Nanobody designs against 2-C-methyl-D-erythritol 2,4-cyclodiphosphate synthase

The target is 2-C-methyl-D-erythritol 2,4-cyclodiphosphate synthase from Bacillota, an enzyme of isoprenoid precursor synthesis. The site is a largely helical surface, edged by loops, where acidic and nonpolar side chains mix.

Target sequence: MSNKFSLSAIGQDSHRFVSTDDEKPLVLGGLTFEAEQGLEGNSDADVLLHALTNAISGITCIPILGDIADELCLKHKITDSSAYLEIALADLAEAGYELAHISFTVQAKKPKFLPIIEDIRKSIAKIVDLPKEHVMLTATSGENLTEVARGAGIEAFCIITVVPLESESYNS

Starting nanobody: QVQLVESGGALVQPGGSLRLSCAASGFRSKLGYMRWYRQAPGKEREWVAGMASIRGTTSYEDSVKGRFTISRDDARNTVYLQMNSLKPEDTAVYYCNVLRATDYWGQGTQVTVSS

Here is the predicted structure of the unmutated complex.
């Protein structure tokens, strides 16, 4: 058994909104908001799942968003960002860790997050197999201080806490 | 240790069907994204089909769409490829793959479609 202990890492992602003529829906935390303006990207551009994926890469030291995600998206036509996240989760388990807690902060002028936070928390918790109480999201408009705050897109930060996997031997 | 074992390859006539299996063992976690590749003699290995775990999303290379179906049994750590309406062009060694930072491959199973 190695000298493993709990670790924390942070991940970030941001995407511009598509043009107003584009009918791409907004996808956040695995949920589709058909009436909301979507985000630019080859994938569904789920900024929350991307930030979470990047946070996990901060533990494993293995980037997923990049060559791996591009292969899935462009060559295999898998645009669902939960598929990229599940590769990161598998790498995390291979490194001997599991997720324990997820905290997001989001900057966005739109949409209003307060009415949708609960649904997003439930969706992410189901995707990563955690209790909803271990997944939290806070949001801010950003007070027009940045291009994101002025409505150009959405930015998310994600901090995670991971714990060592239980040993199969007598150590548990 | 980590192991992927393909089975089910055989000689079949054009228009026939086969079901390939890939049994996985030794992984610390759920399998995640599973893929089938194939390699014909003198050609490069090509992607055939893939299936994500969380939402069960599937995708297929264009030449096999409608004829091949990927499926999984997570309780048995097994992925399947149902191949229908087989053509001579489908003749290849078929490989199972688990996509991780270090790709895991099986040894392959030979499928031959010949009259």
């Amino acid at each position: 058994m190695s000298n493993k202990f709990s670790l924390s890492a942070i991940g970030q992602d941001s995407h511009r909104f598509v043009s107003t003529d584009d009918e791409k829906p907004l996808v956040l935390g695995g949920l589709t908001f058909e009436a909301e303006q979507g985000l630019e990207g080859n994938s569904d551009a789920d900024v929350l799942l991307h930030a979470l994926t990047n946070a996990i890469s901060g533990i494993t030291c293995i980037p997923i968003l990049g060559d791996i995600a591009d292969e899935l998206c462009l060559k295999h036509k898998i645009t669902d960002s939960s598929a990229y996240l599940e590769i990161a989760l598998a790498d995390l388990a291979e490194a001997g860790y599991e997720l324990a807690h997820i905290s997001f902060t989001v900057q966005a002028k739109k949409p209003k997050f307060l009415p949708i936070i609960e649904d997003i928390r439930k969706s992410i918790a189901k995707i990563v197999d955690l209790p909803k109480e271990h997944v939290m999201l806070t949001a801010t408009s950003g007070e027009n201080l940045t291009e994101v705050a002025r409505g150009a897109g959405i930015e998310a930060f994600c901090i995670i806490t991971v714990v060592p996997l239980e040993s199969e031997s007598y150590n548990s | 240790q980590v192991q992927l074992v393909e089975s089910g390859g055989a000689l079949v006539q054009p228009g026939g069907s086969l079901r390939l299996s890939c049994a996985a063992s030794g992984f610390r976690s759920k399998l995640g994204y599973m893929r089938w590749y194939r390699q014909a003699p003198g050609k490069e290995r090509e992607w055939v089909a893939g299936m994500a775990s969380i939402r069960g999303t599937t995708s297929y290379e264009d030449s096999v769409k409608g004829r091949f179906t990927i499926s999984r049994d997570d309780a048995r750590n097994t992925v399947y490829l149902q191949m229908n309406s087989l053509k001579p062009e489908d003749t290849a060694v078929y490989y199972c793959n688990v996509l991780r930072a270090t790709d895991y491959w099986g040894q392959g199973t030979q499928v031959t479609v010949s009259s």

Numbering runs sequentially along each chain and follows no antibody scheme. Replaced positions belong to the binder, and the residues they touch belong to the target. All structures are models, and whether a replacement strengthens, weakens or preserves binding is computed, not measured. Each design builds on the best so far, called the working design.

1. Y becomes N at position 33 (CDR1), and S becomes D at 53 (CDR2). Y33 lies against L72 and I78 and hydrogen-bonds to H76, and both backbones bond to E86. Swapping these in is predicted to leave a far weaker binder. No reliable pose emerges. Losing the ring and putting an acid beside E86 could each be responsible.

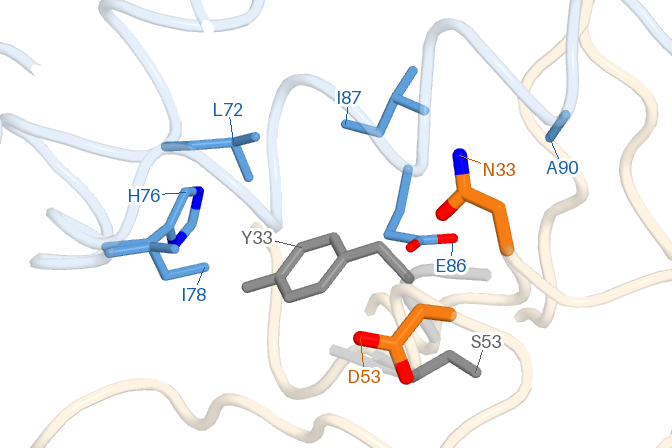
Y to N at 33 and S to D at 53 near target L72, H76 and E86, with old side chains gray, new ones orange and target residues blue. Here and below, any dashes link polar atoms that lie close in one sampled model; the text follows the consensus of the predictions, so the two can differ.

2. L becomes Y at position 31 (CDR1), and L becomes I at 99 (CDR3). Binder L31 has no steady partner, while L99 touches L72 and I87. This variant is predicted to perform better and becomes the working design. Y31 rests against E86, L89 and A90 and bonds to the V128 backbone, while I99 keeps only I87. The ring probably helps by covering unused surface.

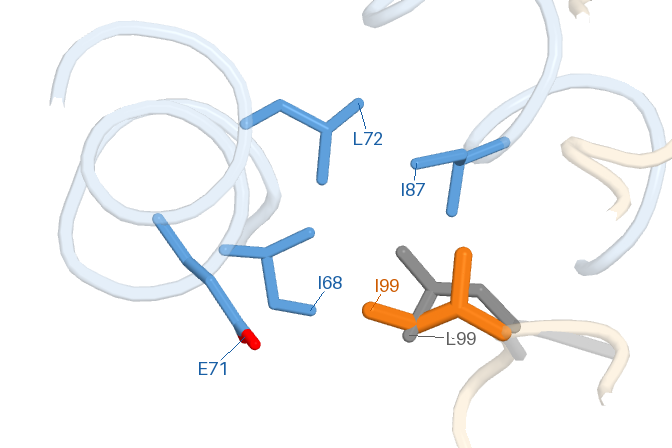
L to I at 99, with target L72 and I87.

3. R becomes W at position 28 (CDR1), and Y becomes V at 31. R28 meets A93 and E94 and bonds to the backbones of S167 and E168; Y31 covers E86, L89 and A90. Carrying these, the binder forms a weaker predicted interaction. W28 only grazes E94, and V31 hardly reaches E86, so both losses may contribute.

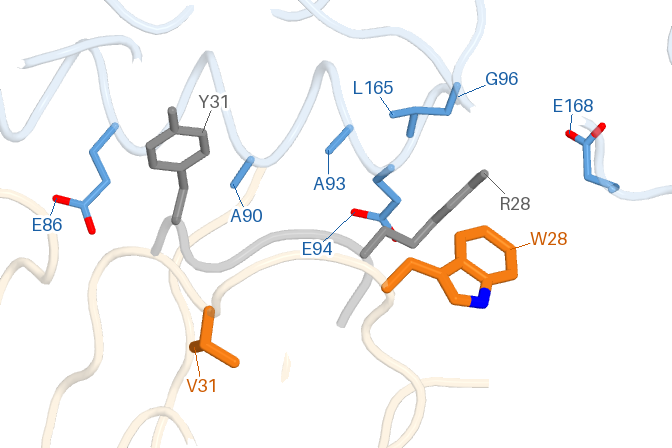
R to W at 28 and Y to V at 31, with target E86, A90 and E94.

4. Y becomes W at position 31, and G becomes F at 32. Y31 has the contacts just described, and the G32 backbone bonds to E86. The prediction is a better binder, which becomes the working design. W31 lies against E86 and L89, while F32 makes only glancing contact. Nearby, binder S29 gains A90 and a backbone bond to E94, and binder K30 reaches D129, suggesting that the whole loop sits better.

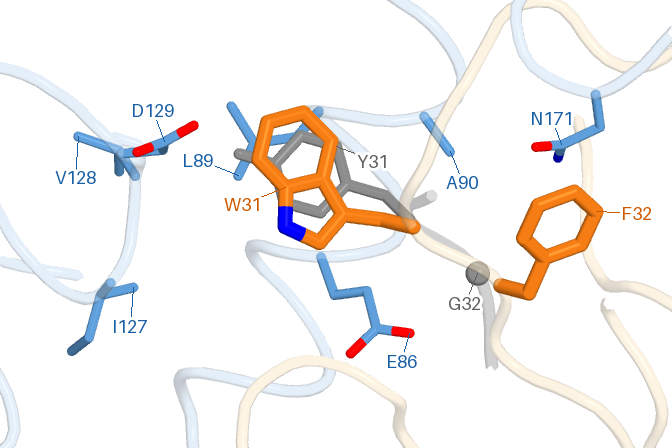
Y to W at 31 and G to F at 32, with target E86, L89 and D129.

5. S becomes T at position 29, and R becomes K at 55 (CDR2). S29 touches A90 and E94; R55 bonds to the backbone of target G30 and forms a salt bridge with D80. These swaps are expected to leave an about equally good binder, so the working design stays. T29 trades E94 for A93. K55 keeps both polar links, suggesting that either long, positive side chain serves.

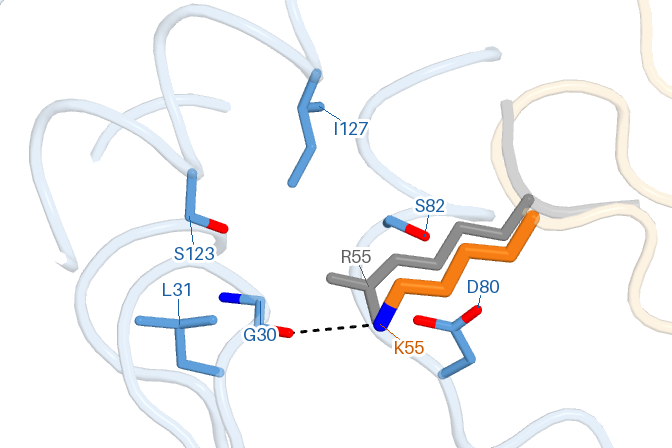
R to K at 55, with target G30 and D80.

6. R becomes S at position 28, and F becomes Y at 32. R28 contacts A93 and hydrogen-bonds with E94, while F32 skims E86 and N171. This variant is predicted to perform worse than the working design. S28 retains only A93, and binder S29 loses its contacts. Y32 remains peripheral, so the loosened hold around E94 is the likelier cause.

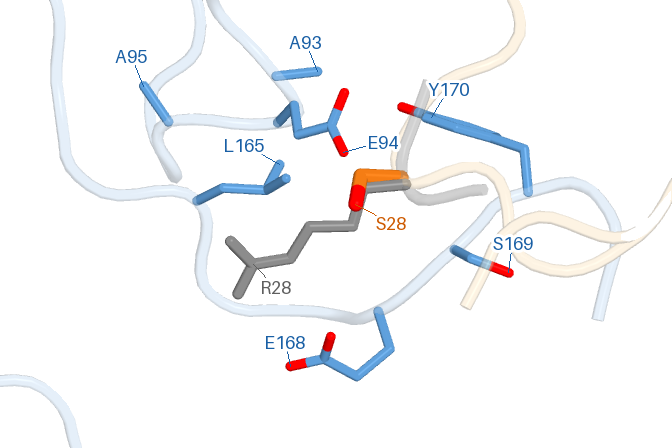
R to S at 28, with target A93 and E94.

7. G becomes F at position 26, and R becomes Y at 55. G26 only brushes N171, whereas R55 links target G30 and D80. With this pair, the modelled interaction is far weaker. F26 finds no steady partner, and Y55 lies against D80 and S82 without either polar link. A neutral ring probably cannot stand in for the charge, though losing a flexible glycine may also hurt.

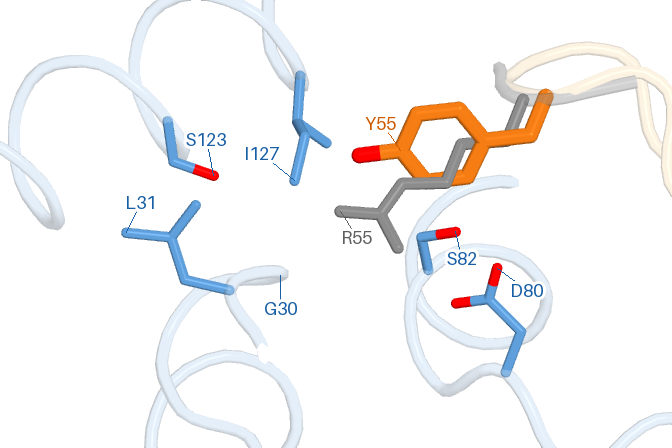
R to Y at 55, with target G30, D80 and S82.

8. W becomes Y at position 31, and R becomes K at 55. W31 covers E86 and L89, and R55 holds target G30 and D80. The prediction is no real change in binding, and the working design stays. Y31 covers the same pair and bonds to the I127 backbone, while K55 preserves the polar links. Each apparently supplies the chemistry of its predecessor.

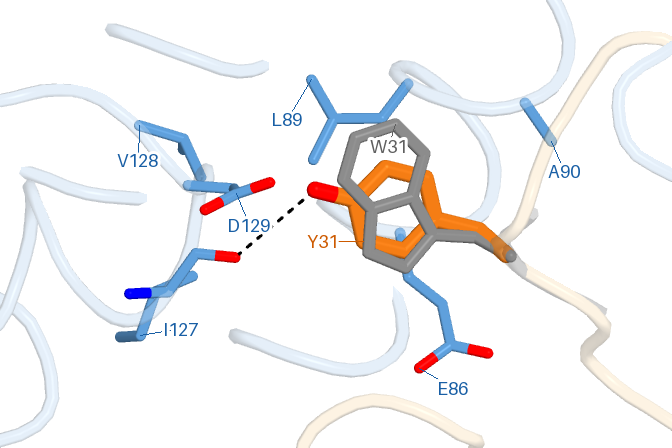
W to Y at 31, with target E86, L89 and I127.

9. F becomes V at position 32, and S becomes A at 53. F32 is marginal to the interface, while S53 bonds to E86 through both backbone and side chain. Swapping these in should leave predicted binding about the same, and neither is kept. V32 is just as marginal, and A53 retains the backbone bond, so the serine hydroxyl seems dispensable.

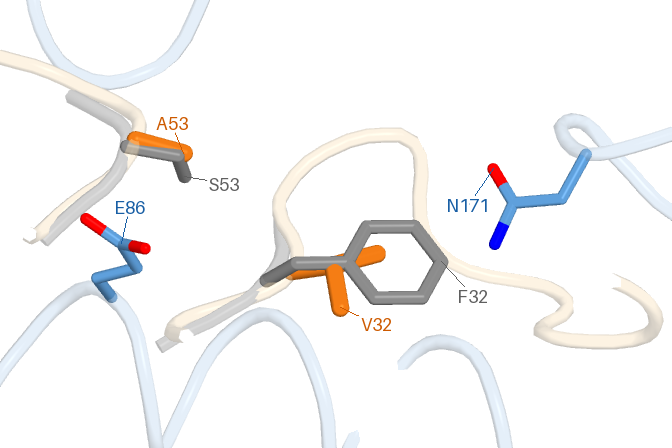
S to A at 53 and F to V at 32, with target E86 and N171.

10. I becomes Y at position 54, and A becomes L at 101. I54 touches E86 and I127; A101 sits against I62, with its backbone bonded to D91. This variant performs worse in the prediction. Y54 keeps its contacts and adds K126, but L101 gives up both partners for A90. The larger side chain may displace the CDR3 backbone, although Y54 could share the blame.

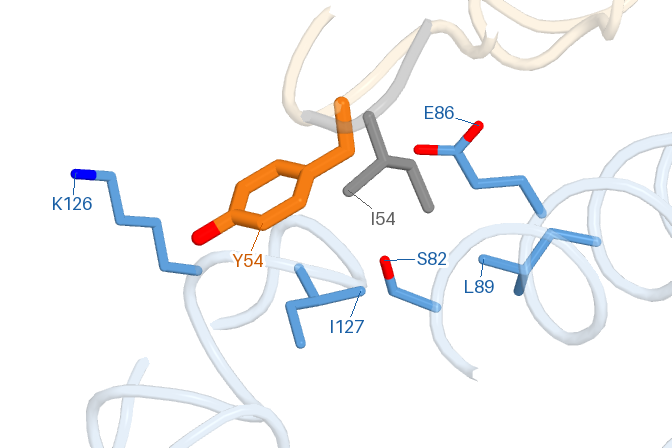
I to Y at 54, with target E86, K126 and I127.

11. Y becomes D at position 33, and S becomes A at 53. Y33 now contacts L72, A83 and I87, and both residues bond to E86. So altered, the binder has a far weaker predicted interaction. The model cannot place it with confidence. Since A53 is tolerated in design 9, D33 is the likely cause: it strips a ring from nonpolar surface and brings negative charge near E86.

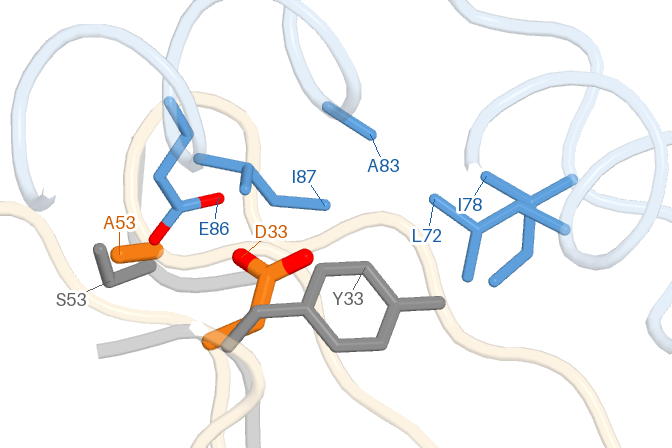
Y to D at 33 and S to A at 53, with target L72, E86 and I87.

12. F becomes Y at position 27, and R becomes K at 100. F27 lightly brushes E94, Y170 and N171, and R100 rests against A90. The computed result is a much worse binder. Y27 meets N171 and K100 forms a salt bridge with E94, while binder R28 and S29 each lose a contact with E94. These shifts do not explain so large a drop.

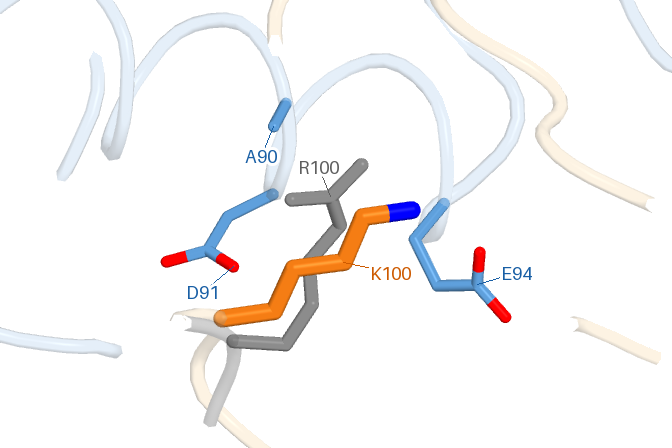
R to K at 100, with target A90 and E94.

13. F becomes W at position 32, and T becomes V at 58. F32 skims E86 and N171, and T58 scarcely reaches I78. These swaps are expected to give a comparable binder, and the working design stays. W32 only grazes E86 and V58 has no lasting contact, so both probably sit too far out to matter much.

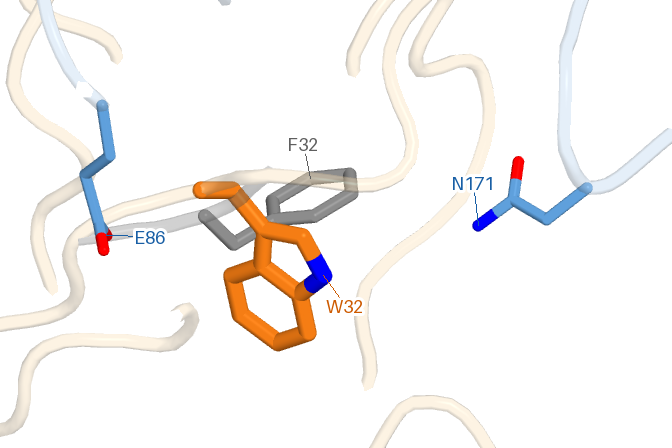
F to W at 32, with target E86 and N171.

14. W becomes F at position 31, and R becomes P at 55. W31 lies against E86 and L89, and R55 engages target G30 and D80. This variant is predicted to perform far worse. F31 still finds L89 and V128, but P55 has no steady contact, and binder Y33 loses its backbone bond to E86. As in design 7, the missing positive charge is a plausible cause, and proline may also distort CDR2.

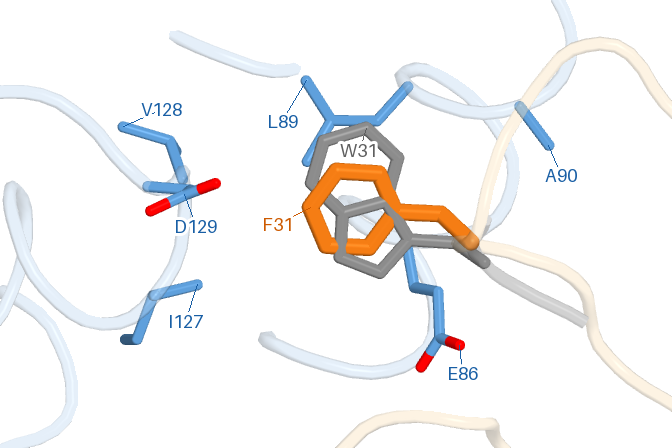
W to F at 31, with target E86, L89 and V128.

15. R becomes P at position 28, and W becomes G at 31. R28 hydrogen-bonds with E94, and W31 covers E86 and L89. Carrying both, the binder forms a far weaker modelled interaction. P28 touches A93 and E94 without hydrogen bonds, binder G31 hardly meets E86, and binder K30 loses D129. Proline has no backbone NH and glycine no side chain, so CDR1 probably loses polar anchoring and packing together.

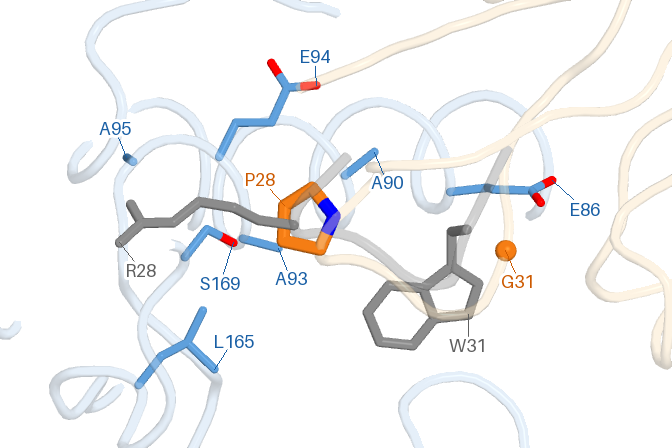
R to P at 28 and W to G at 31, with target E86, A93 and E94.

16. F becomes N at position 32, and T becomes N at 57 (CDR2). F32 remains peripheral, and T57 hydrogen-bonds to D80. The prediction is a better binder, and this becomes the working design. N32 only brushes E86, while N57 keeps the bond and also nestles against D80. Binder R55 adds S82 and I127. A closer CDR2 fit may explain the gain, though neither replacement is tested alone.

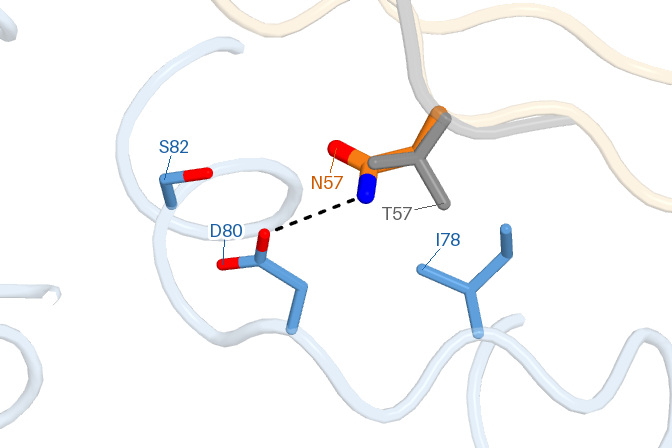
T to N at 57, with target D80 and S82.

17. S becomes I at position 29, and I becomes M at 99. S29 touches A90 and bonds through its backbone to E94, and I99 sits against I87. Swapping these in is predicted to leave a far weaker binder. No trustworthy pose results, so the cause is uncertain, but a bulkier residue at 29 or a longer one at 99 might crowd the interface.

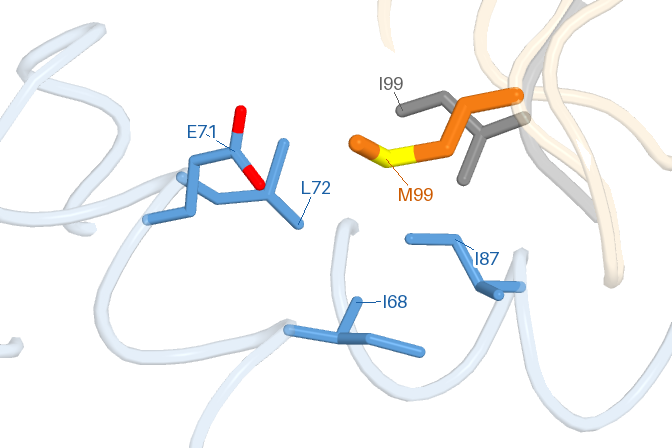
I to M at 99, with target L72 and I87.

18. S becomes N at position 29, and I becomes L at 99. Again, S29 holds A90 and E94, and I99 touches I87. This variant is predicted to perform worse than the working design. L99 regains L72, while N29 trades E94 for A93 and binder R28 loses its backbone bond to E94. T29 shows similar losses harmlessly in design 5, so these contacts alone do not explain the decline.

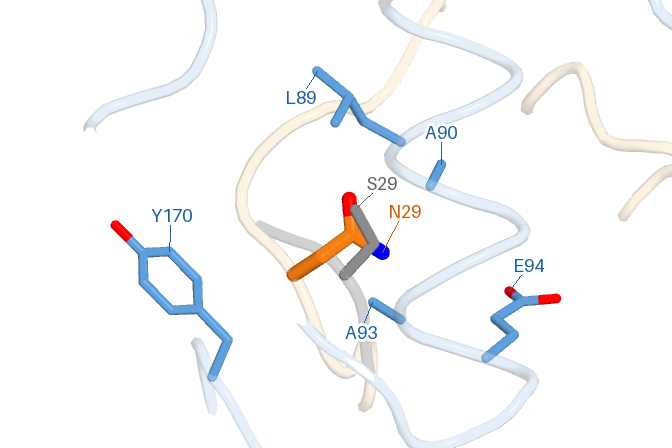
S to N at 29, with target A90, A93 and E94.

The best overall is design 16, which has a confidently modelled interface and is predicted to bind far better than the start. It carries L to W at position 31, G to N at 32, T to N at 57 and L to I at 99.

Final nanobody: QVQLVESGGALVQPGGSLRLSCAASGFRSKWNYMRWYRQAPGKEREWVAGMASIRGNTSYEDSVKGRFTISRDDARNTVYLQMNSLKPEDTAVYYCNVIRATDYWGQGTQVTVSS

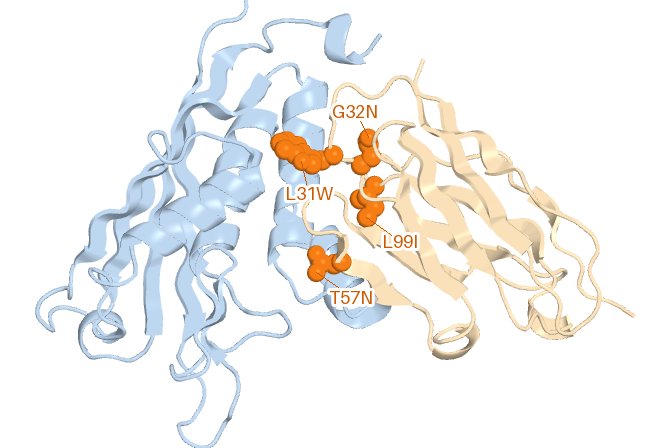
The final complex, with the target pale blue, the binder pale orange and side chains that differ from the start as orange spheres.

The predictions favor a binder that combines aromatic packing with hydrogen bonds and salt bridges to this target's acids. In CDR1, they favor W or Y at 31 over target E86 and L89, Y at 33 against L72, and R at 28 with a small S or T at 29 near E94. In CDR2, they favor R or K at 55 and N at 57 beside target D80, with S or A at 53 and I at 54 offering backbone bonds to E86. In CDR3, the favored set is I at 99 against target I87, R at 100 near E94, and a small A at 101 by I62 and D91.

Position 32 accepts varied side chains. Because replacements come in pairs, the individual preferences remain inferences. The predictions argue against small residues at 31, short polar or acidic ones at 33, loss of positive charge at 28 or 55, and added bulk at 29 or 101.